# Nanobody design against a Dabb family protein

The target is a Dabb family protein from Microbacteriaceae.

Target sequence: MIRHVVIWELLATEGPEKAAAKITITEALESLVPKIFQIRALSVNPDVGVEGNWDISLTADFDSIDDLLAYKRHPEHVIVGGVIRSLTIRRAAIDFEV

Starting nanobody, numbered sequentially like the target: QVQLQESGGGLVQAGGSLRLSCAASGTDFSRSIPGWYRQAPGKEREFVATITASGSTDYADSVKGRFTISRDNAKNTVYLQMNSLKPEDTAVYYCAVITRDLSRGGVWFVYWGQGTQVTVSS

Every structure and outcome here is a model's prediction, and none comes from an experiment.

## CDR3 along the target's strands

Round 1 makes A53S/V107W in the nanobody. A53, in CDR2, has no steady contact, while V107, in CDR3, rests against target S43. The variant is expected to be a stronger binder and becomes the best design so far. S53 still makes no steady contact, but W107 spreads across target R3, A41, L42, S43 and T59. Its broad ring probably covers strand surface that valine cannot reach, although it is not tested alone.

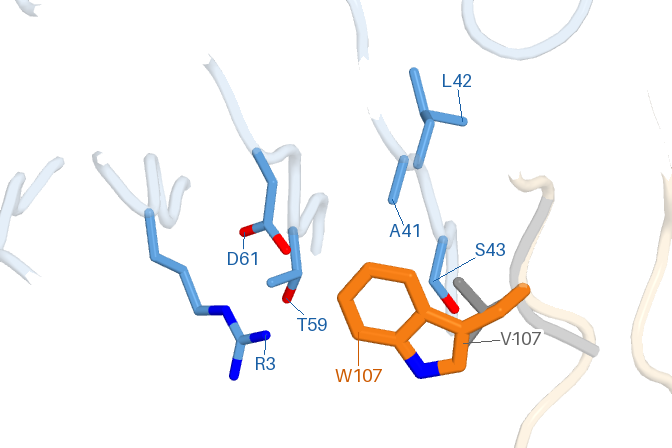
V107W beside target R3, A41, L42, S43 and T59, with the old side chain gray, the new one orange and target residues blue. Each close-up shows one of several predicted models, with close polar atoms joined by dashes; some don't hold up in repeat predictions, and the text doesn't count them.

Round 2 tries R100G/V110G, both in CDR3. R100 forms a salt bridge with target E30, and V110 shares a backbone hydrogen bond with target R40. A much weaker binder is expected, and the model cannot place it reliably. Two glycines may leave the loop too flexible to pair with the strand.

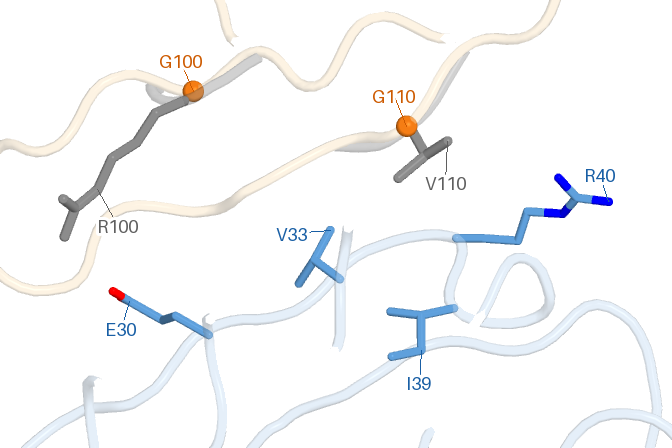
R100G/V110G with target E30, V33, I39 and R40.

In round 3, G106H/W107Q replaces a glycine that grazes target L42 and S43, along with the tryptophan covering the strands. This variant is expected to bind far more weakly and has no dependable docked position. Glutamine lacks the ring's flat surface, a plausible cause, though histidine may contribute.

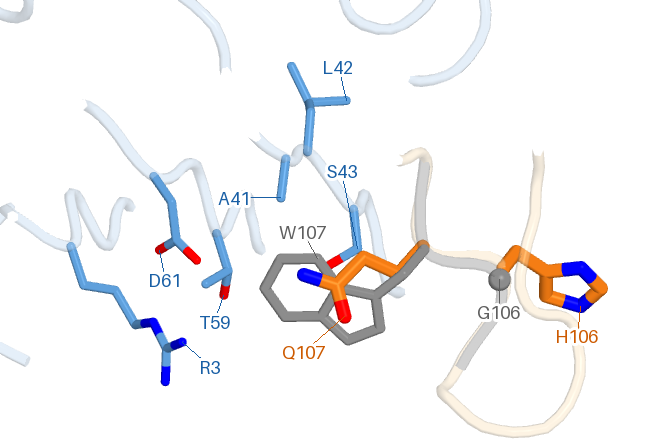
G106H/W107Q with target R3, A41, L42, S43 and T59.

Round 4, W107H/V110D, alters that same tryptophan and the valine paired with target R40. The expectation is a much weaker binder, whose placement is uncertain. Histidine offers a smaller, more polar ring, and aspartate generally suits strand conformations poorly, so either could be responsible.

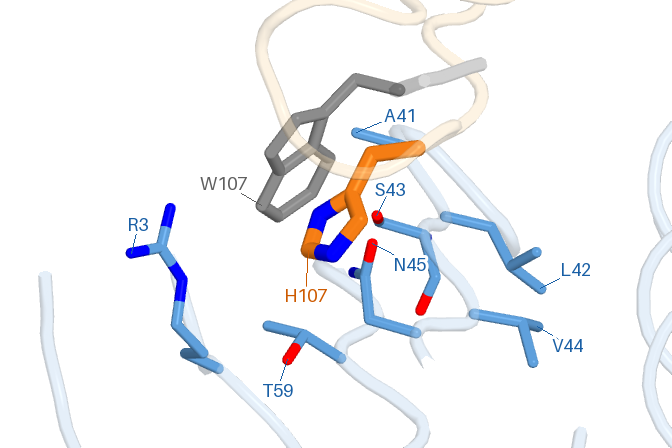
W107H, laid onto the earlier design's pose, near target R3, A41, L42, S43 and T59.

G106Q/V110E, in round 5, changes the residues beside target L42 and S43 and opposite target R40. It too is expected to be a far weaker binder, with no trustworthy arrangement of the complex. W107 is intact, so the ring alone is evidently not enough. Glutamate may be unwelcome at 110 despite the target's nearby arginine.

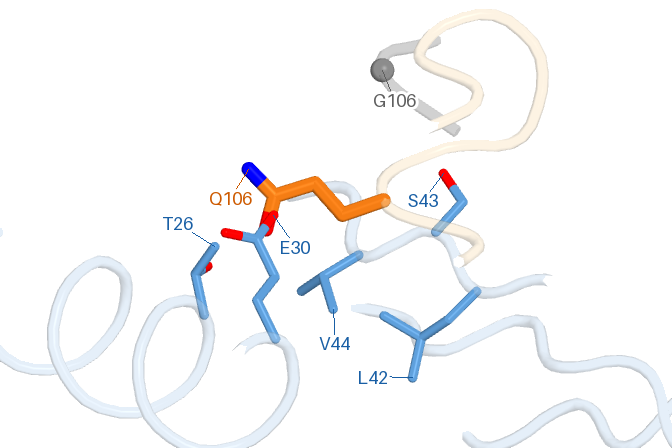
G106Q, laid onto the earlier design's pose, near target E30, L42, S43 and V44.

Round 6 combines I98M/W107H. I98, in CDR3, lies against V33 and P34 of the target's helix, while W107 covers the strands. Much weaker binding is predicted, and again the model finds no convincing fit. Both H107 variants fare this way, which casts suspicion on losing tryptophan without isolating it.

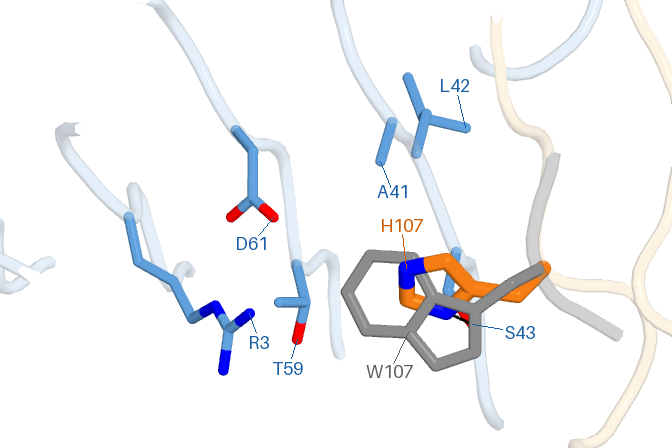
W107H with target R3, A41, L42, S43 and T59.

## CDR3 between the strand edge and the helix

Round 7 introduces G106L/W108N. G106 skims target L42 and S43. W108 packs against target E30 and L42, hydrogen-bonds to E30 and pairs with the L42 backbone. The result is expected to be a weaker binder. L106 only brushes target residues 42 to 45. N108 keeps both kinds of hydrogen bond and adds another to the L42 backbone, but loses the packing, suggesting that polar bonds do not replace nonpolar bulk here.

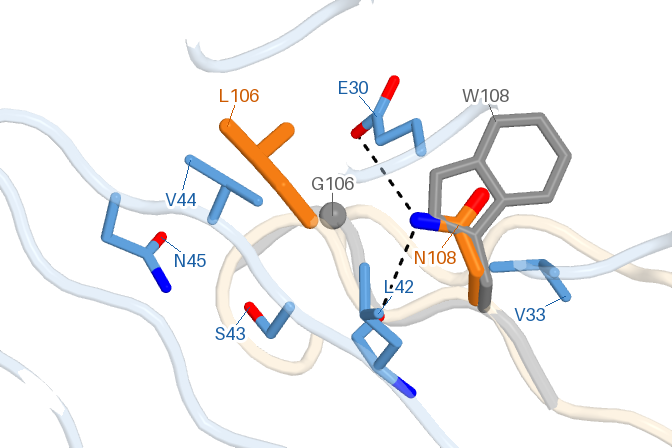
G106L/W108N with target E30, V33, L42, S43, V44 and N45.

Round 8 is G105L/V110I, at two positions whose backbones hydrogen-bond to target S43 and R40, respectively. It is expected to be a much weaker binder. L105 has no steady contact, and G106 takes over the bond to S43. I110 leans on R40 without the backbone pairing, and the salt bridge from binder R100 to target E30 disappears. Together these changes suggest a shifted loop.

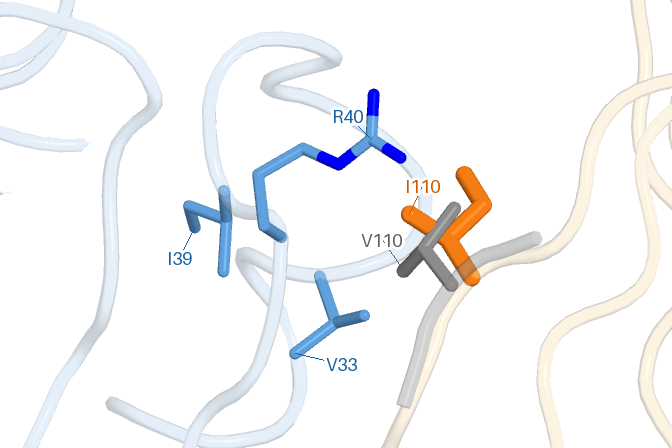
V110I with target V33, I39 and R40.

Round 9, G106Q/V110T, returns to the glycine grazing target L42 and S43 and the valine paired with target R40. The model points to a weaker binder. Yet Q106 makes a backbone hydrogen bond to S43, T110 keeps the pairing and bonds to the target I39 backbone, and framework Y37 gains contact with target F37. These additions do not explain the decline. Since round 5 shares G106Q, threonine does appear better tolerated than glutamate at 110.

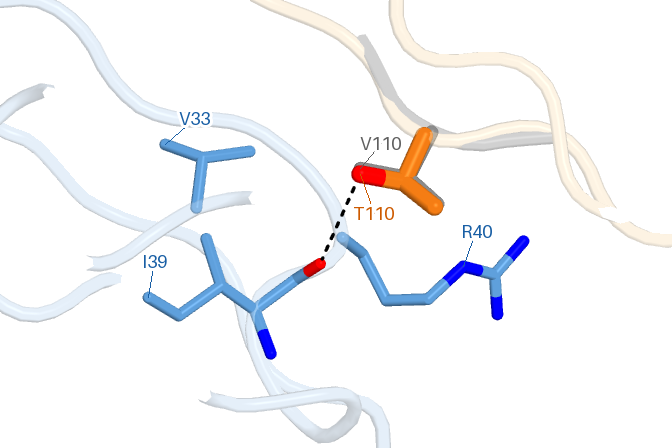
V110T with target V33, I39 and R40.

Round 10 tests T50R/W108L. T50, in CDR2, hardly reaches target P34, and W108 both packs and hydrogen-bonds at target E30 and L42. Expected binding is about unchanged, so the round 1 design stays. R50 now rests on P34. L108 loses the bond to E30 but packs against target E30 and V33 and keeps the L42 pairing. A nonpolar side chain may therefore suffice at 108, unless R50 is masking a loss.

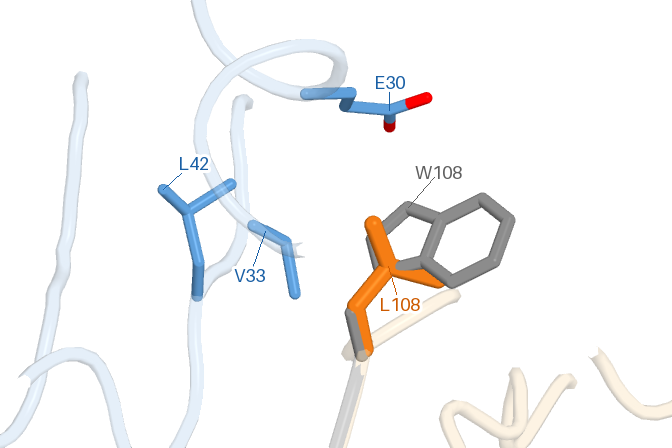
W108L with target E30, V33 and L42.

In round 11, F109L/V110Y changes the CDR3 residues lying on target A41 and paired with target R40. The variant is expected to be neither a stronger nor a weaker binder and is not kept. L109 still covers A41. Y110 retains the pairing, packs against target V33, F37 and R40, and bonds to the V33 backbone. Binder Y37 trades its bond to the target P34 backbone for contact with F37, so gains and losses may cancel. There is evidently room for a large residue at 110.

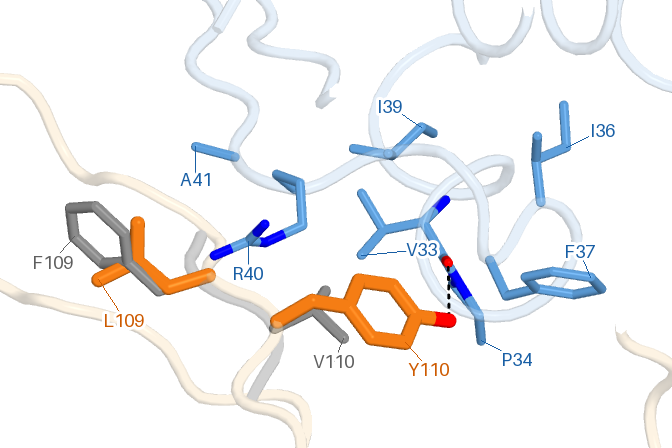
F109L/V110Y with target V33, P34, F37, R40 and A41.

## The helix face and neighbouring strands

Round 12 makes P34L/R100Y. The binder's own P34, in CDR1, has no steady contact, and R100 holds the salt bridge to target E30. A stronger binder is expected, and this becomes the best design so far. L34 makes no steady contact either, Y100 only grazes E30, and binder G106 gains a backbone hydrogen bond to target S43. The salt bridge thus appears dispensable. Direct contacts explain little of the gain, which may come from better loop positioning.

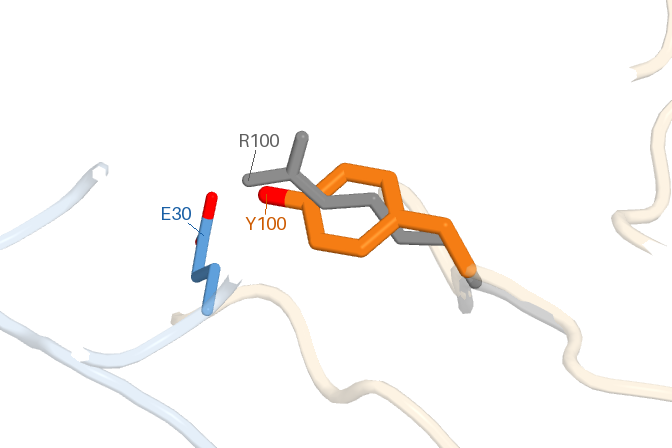
R100Y with target E30.

Round 13 adds T52S/I98W. T52, in CDR2, has no steady contact, while I98 sits on target V33 and P34. This variant is expected to be a stronger binder and is carried forward. S52 also lacks steady contact, whereas W98 keeps the packing and hydrogen-bonds to the V33 backbone. Binder I33 now meets target P34, and binder Y37 bonds to the target K35 backbone. Tryptophan probably suits this spot by offering both a nonpolar face and a hydrogen-bond donor.

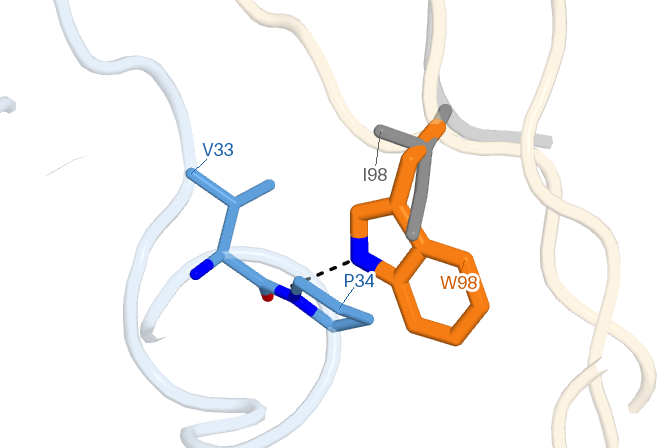
I98W with target V33 and P34.

Round 14, W98I/W107T, replaces the tryptophans on the target's helix and strands. Against the round 13 design, it is expected to be a far weaker binder. I98 still packs but cannot make the side-chain hydrogen bond, and T107 reaches only target S43. The new contacts of binder I33 and Y37 vanish as well. Less coverage at both sites is the likely cause.

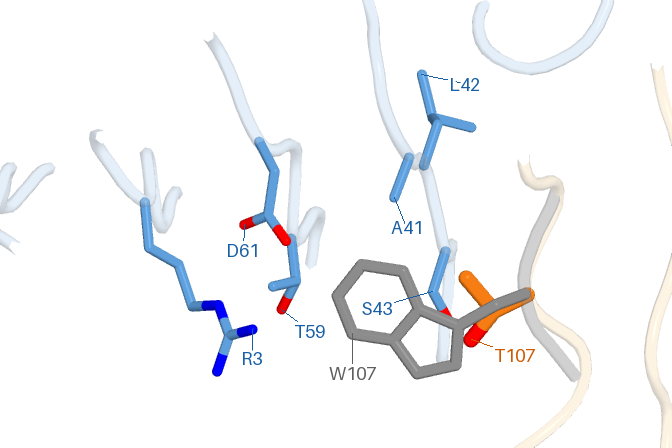
W107T with target R3, A41, L42, S43 and T59.

Round 15 tries I33V/Y100R, where I33, in CDR1, rests on target P34 and Y100 lightly touches target E30. The prediction is a much weaker binder. The new valine still meets P34, but arginine does not recover its salt bridge, and binder G106 loses its bond to target S43. Rounds 12 and 15 both fit a preference for tyrosine at 100, though neither isolates it.

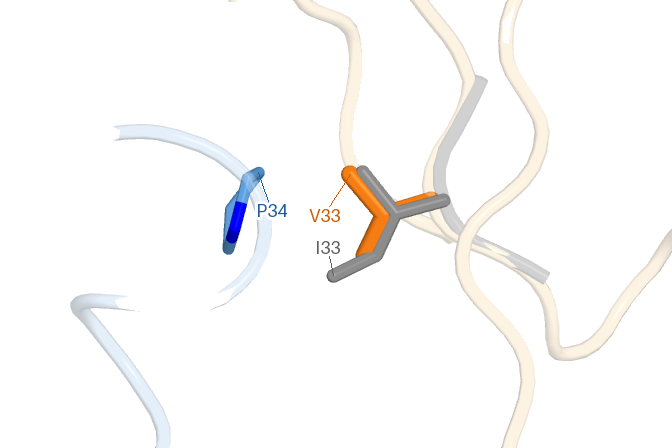
I33V with target P34.

Round 16 makes W98V/W108S. W98 covers target V33 and P34, while W108 now packs on target E30 and V33, bonds to E30 and pairs with target L42. This design is expected to bind far more weakly. V98 and S108 each pack only against V33, although the L42 pairing survives. Binder Y37 loses its bond to target K35, and the bond to target S43 moves from binder G106 to G105. The small side chains probably leave the helix poorly covered.

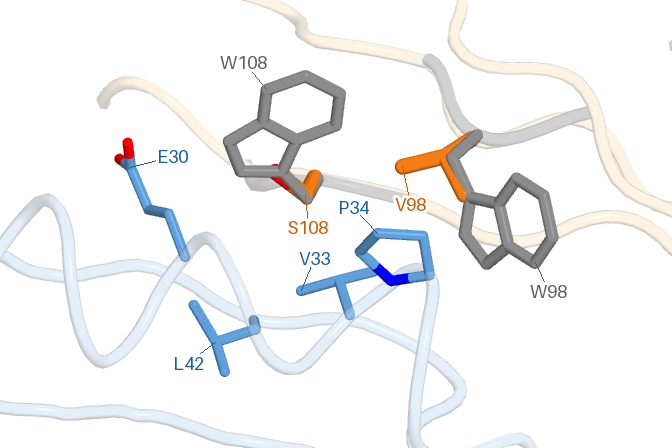
W98V/W108S with target E30, V33, P34 and L42.

## What the target wants from a binder

The best design overall comes from round 13 and carries P34L/T52S/A53S/I98W/R100Y/V107W. It is expected to be a much stronger binder than the starting nanobody, and its interface is modelled with confidence.

Its sequence: QVQLQESGGGLVQAGGSLRLSCAASGTDFSRSILGWYRQAPGKEREFVATISSSGSTDYADSVKGRFTISRDNAKNTVYLQMNSLKPEDTAVYYCAVWTYDLSRGGWWFVYWGQGTQVTVSS

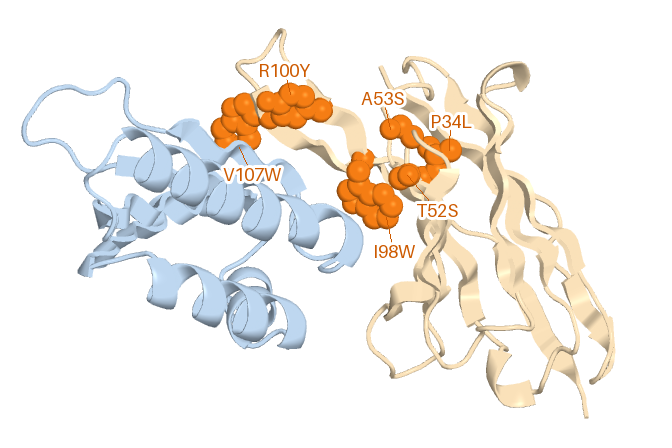
The whole final complex, with the target pale blue, the binder pale orange and side chains that differ from the start as orange spheres.

The predictions favor a CDR3 that pairs with the target's strand edge, through the backbones of binder 108 and 110 to target L42 and R40. They favor tryptophan at 107 over the strands and at 98 against target V33 and P34. Position 108 appears to need nonpolar bulk, such as tryptophan or leucine, and 109 a hydrophobic residue over target A41. Valine or tyrosine is accommodated at 110, and tyrosine seems preferable to arginine at 100.

Around this core, binder Y37, E44, R45 and W112 gather on target F37, binder I33 rests on target P34, and binder D58 forms a salt bridge with target K35. Of these, only I33 is varied.

The predictions disfavor smaller or more polar replacements for the three CDR3 tryptophans, apart from leucine at 108, as well as glycine or acidic residues at 110 and replacement of G105 or G106. All of this rests on paired substitutions, but broad packing with intact backbone pairing looks more valuable than extra polar contacts.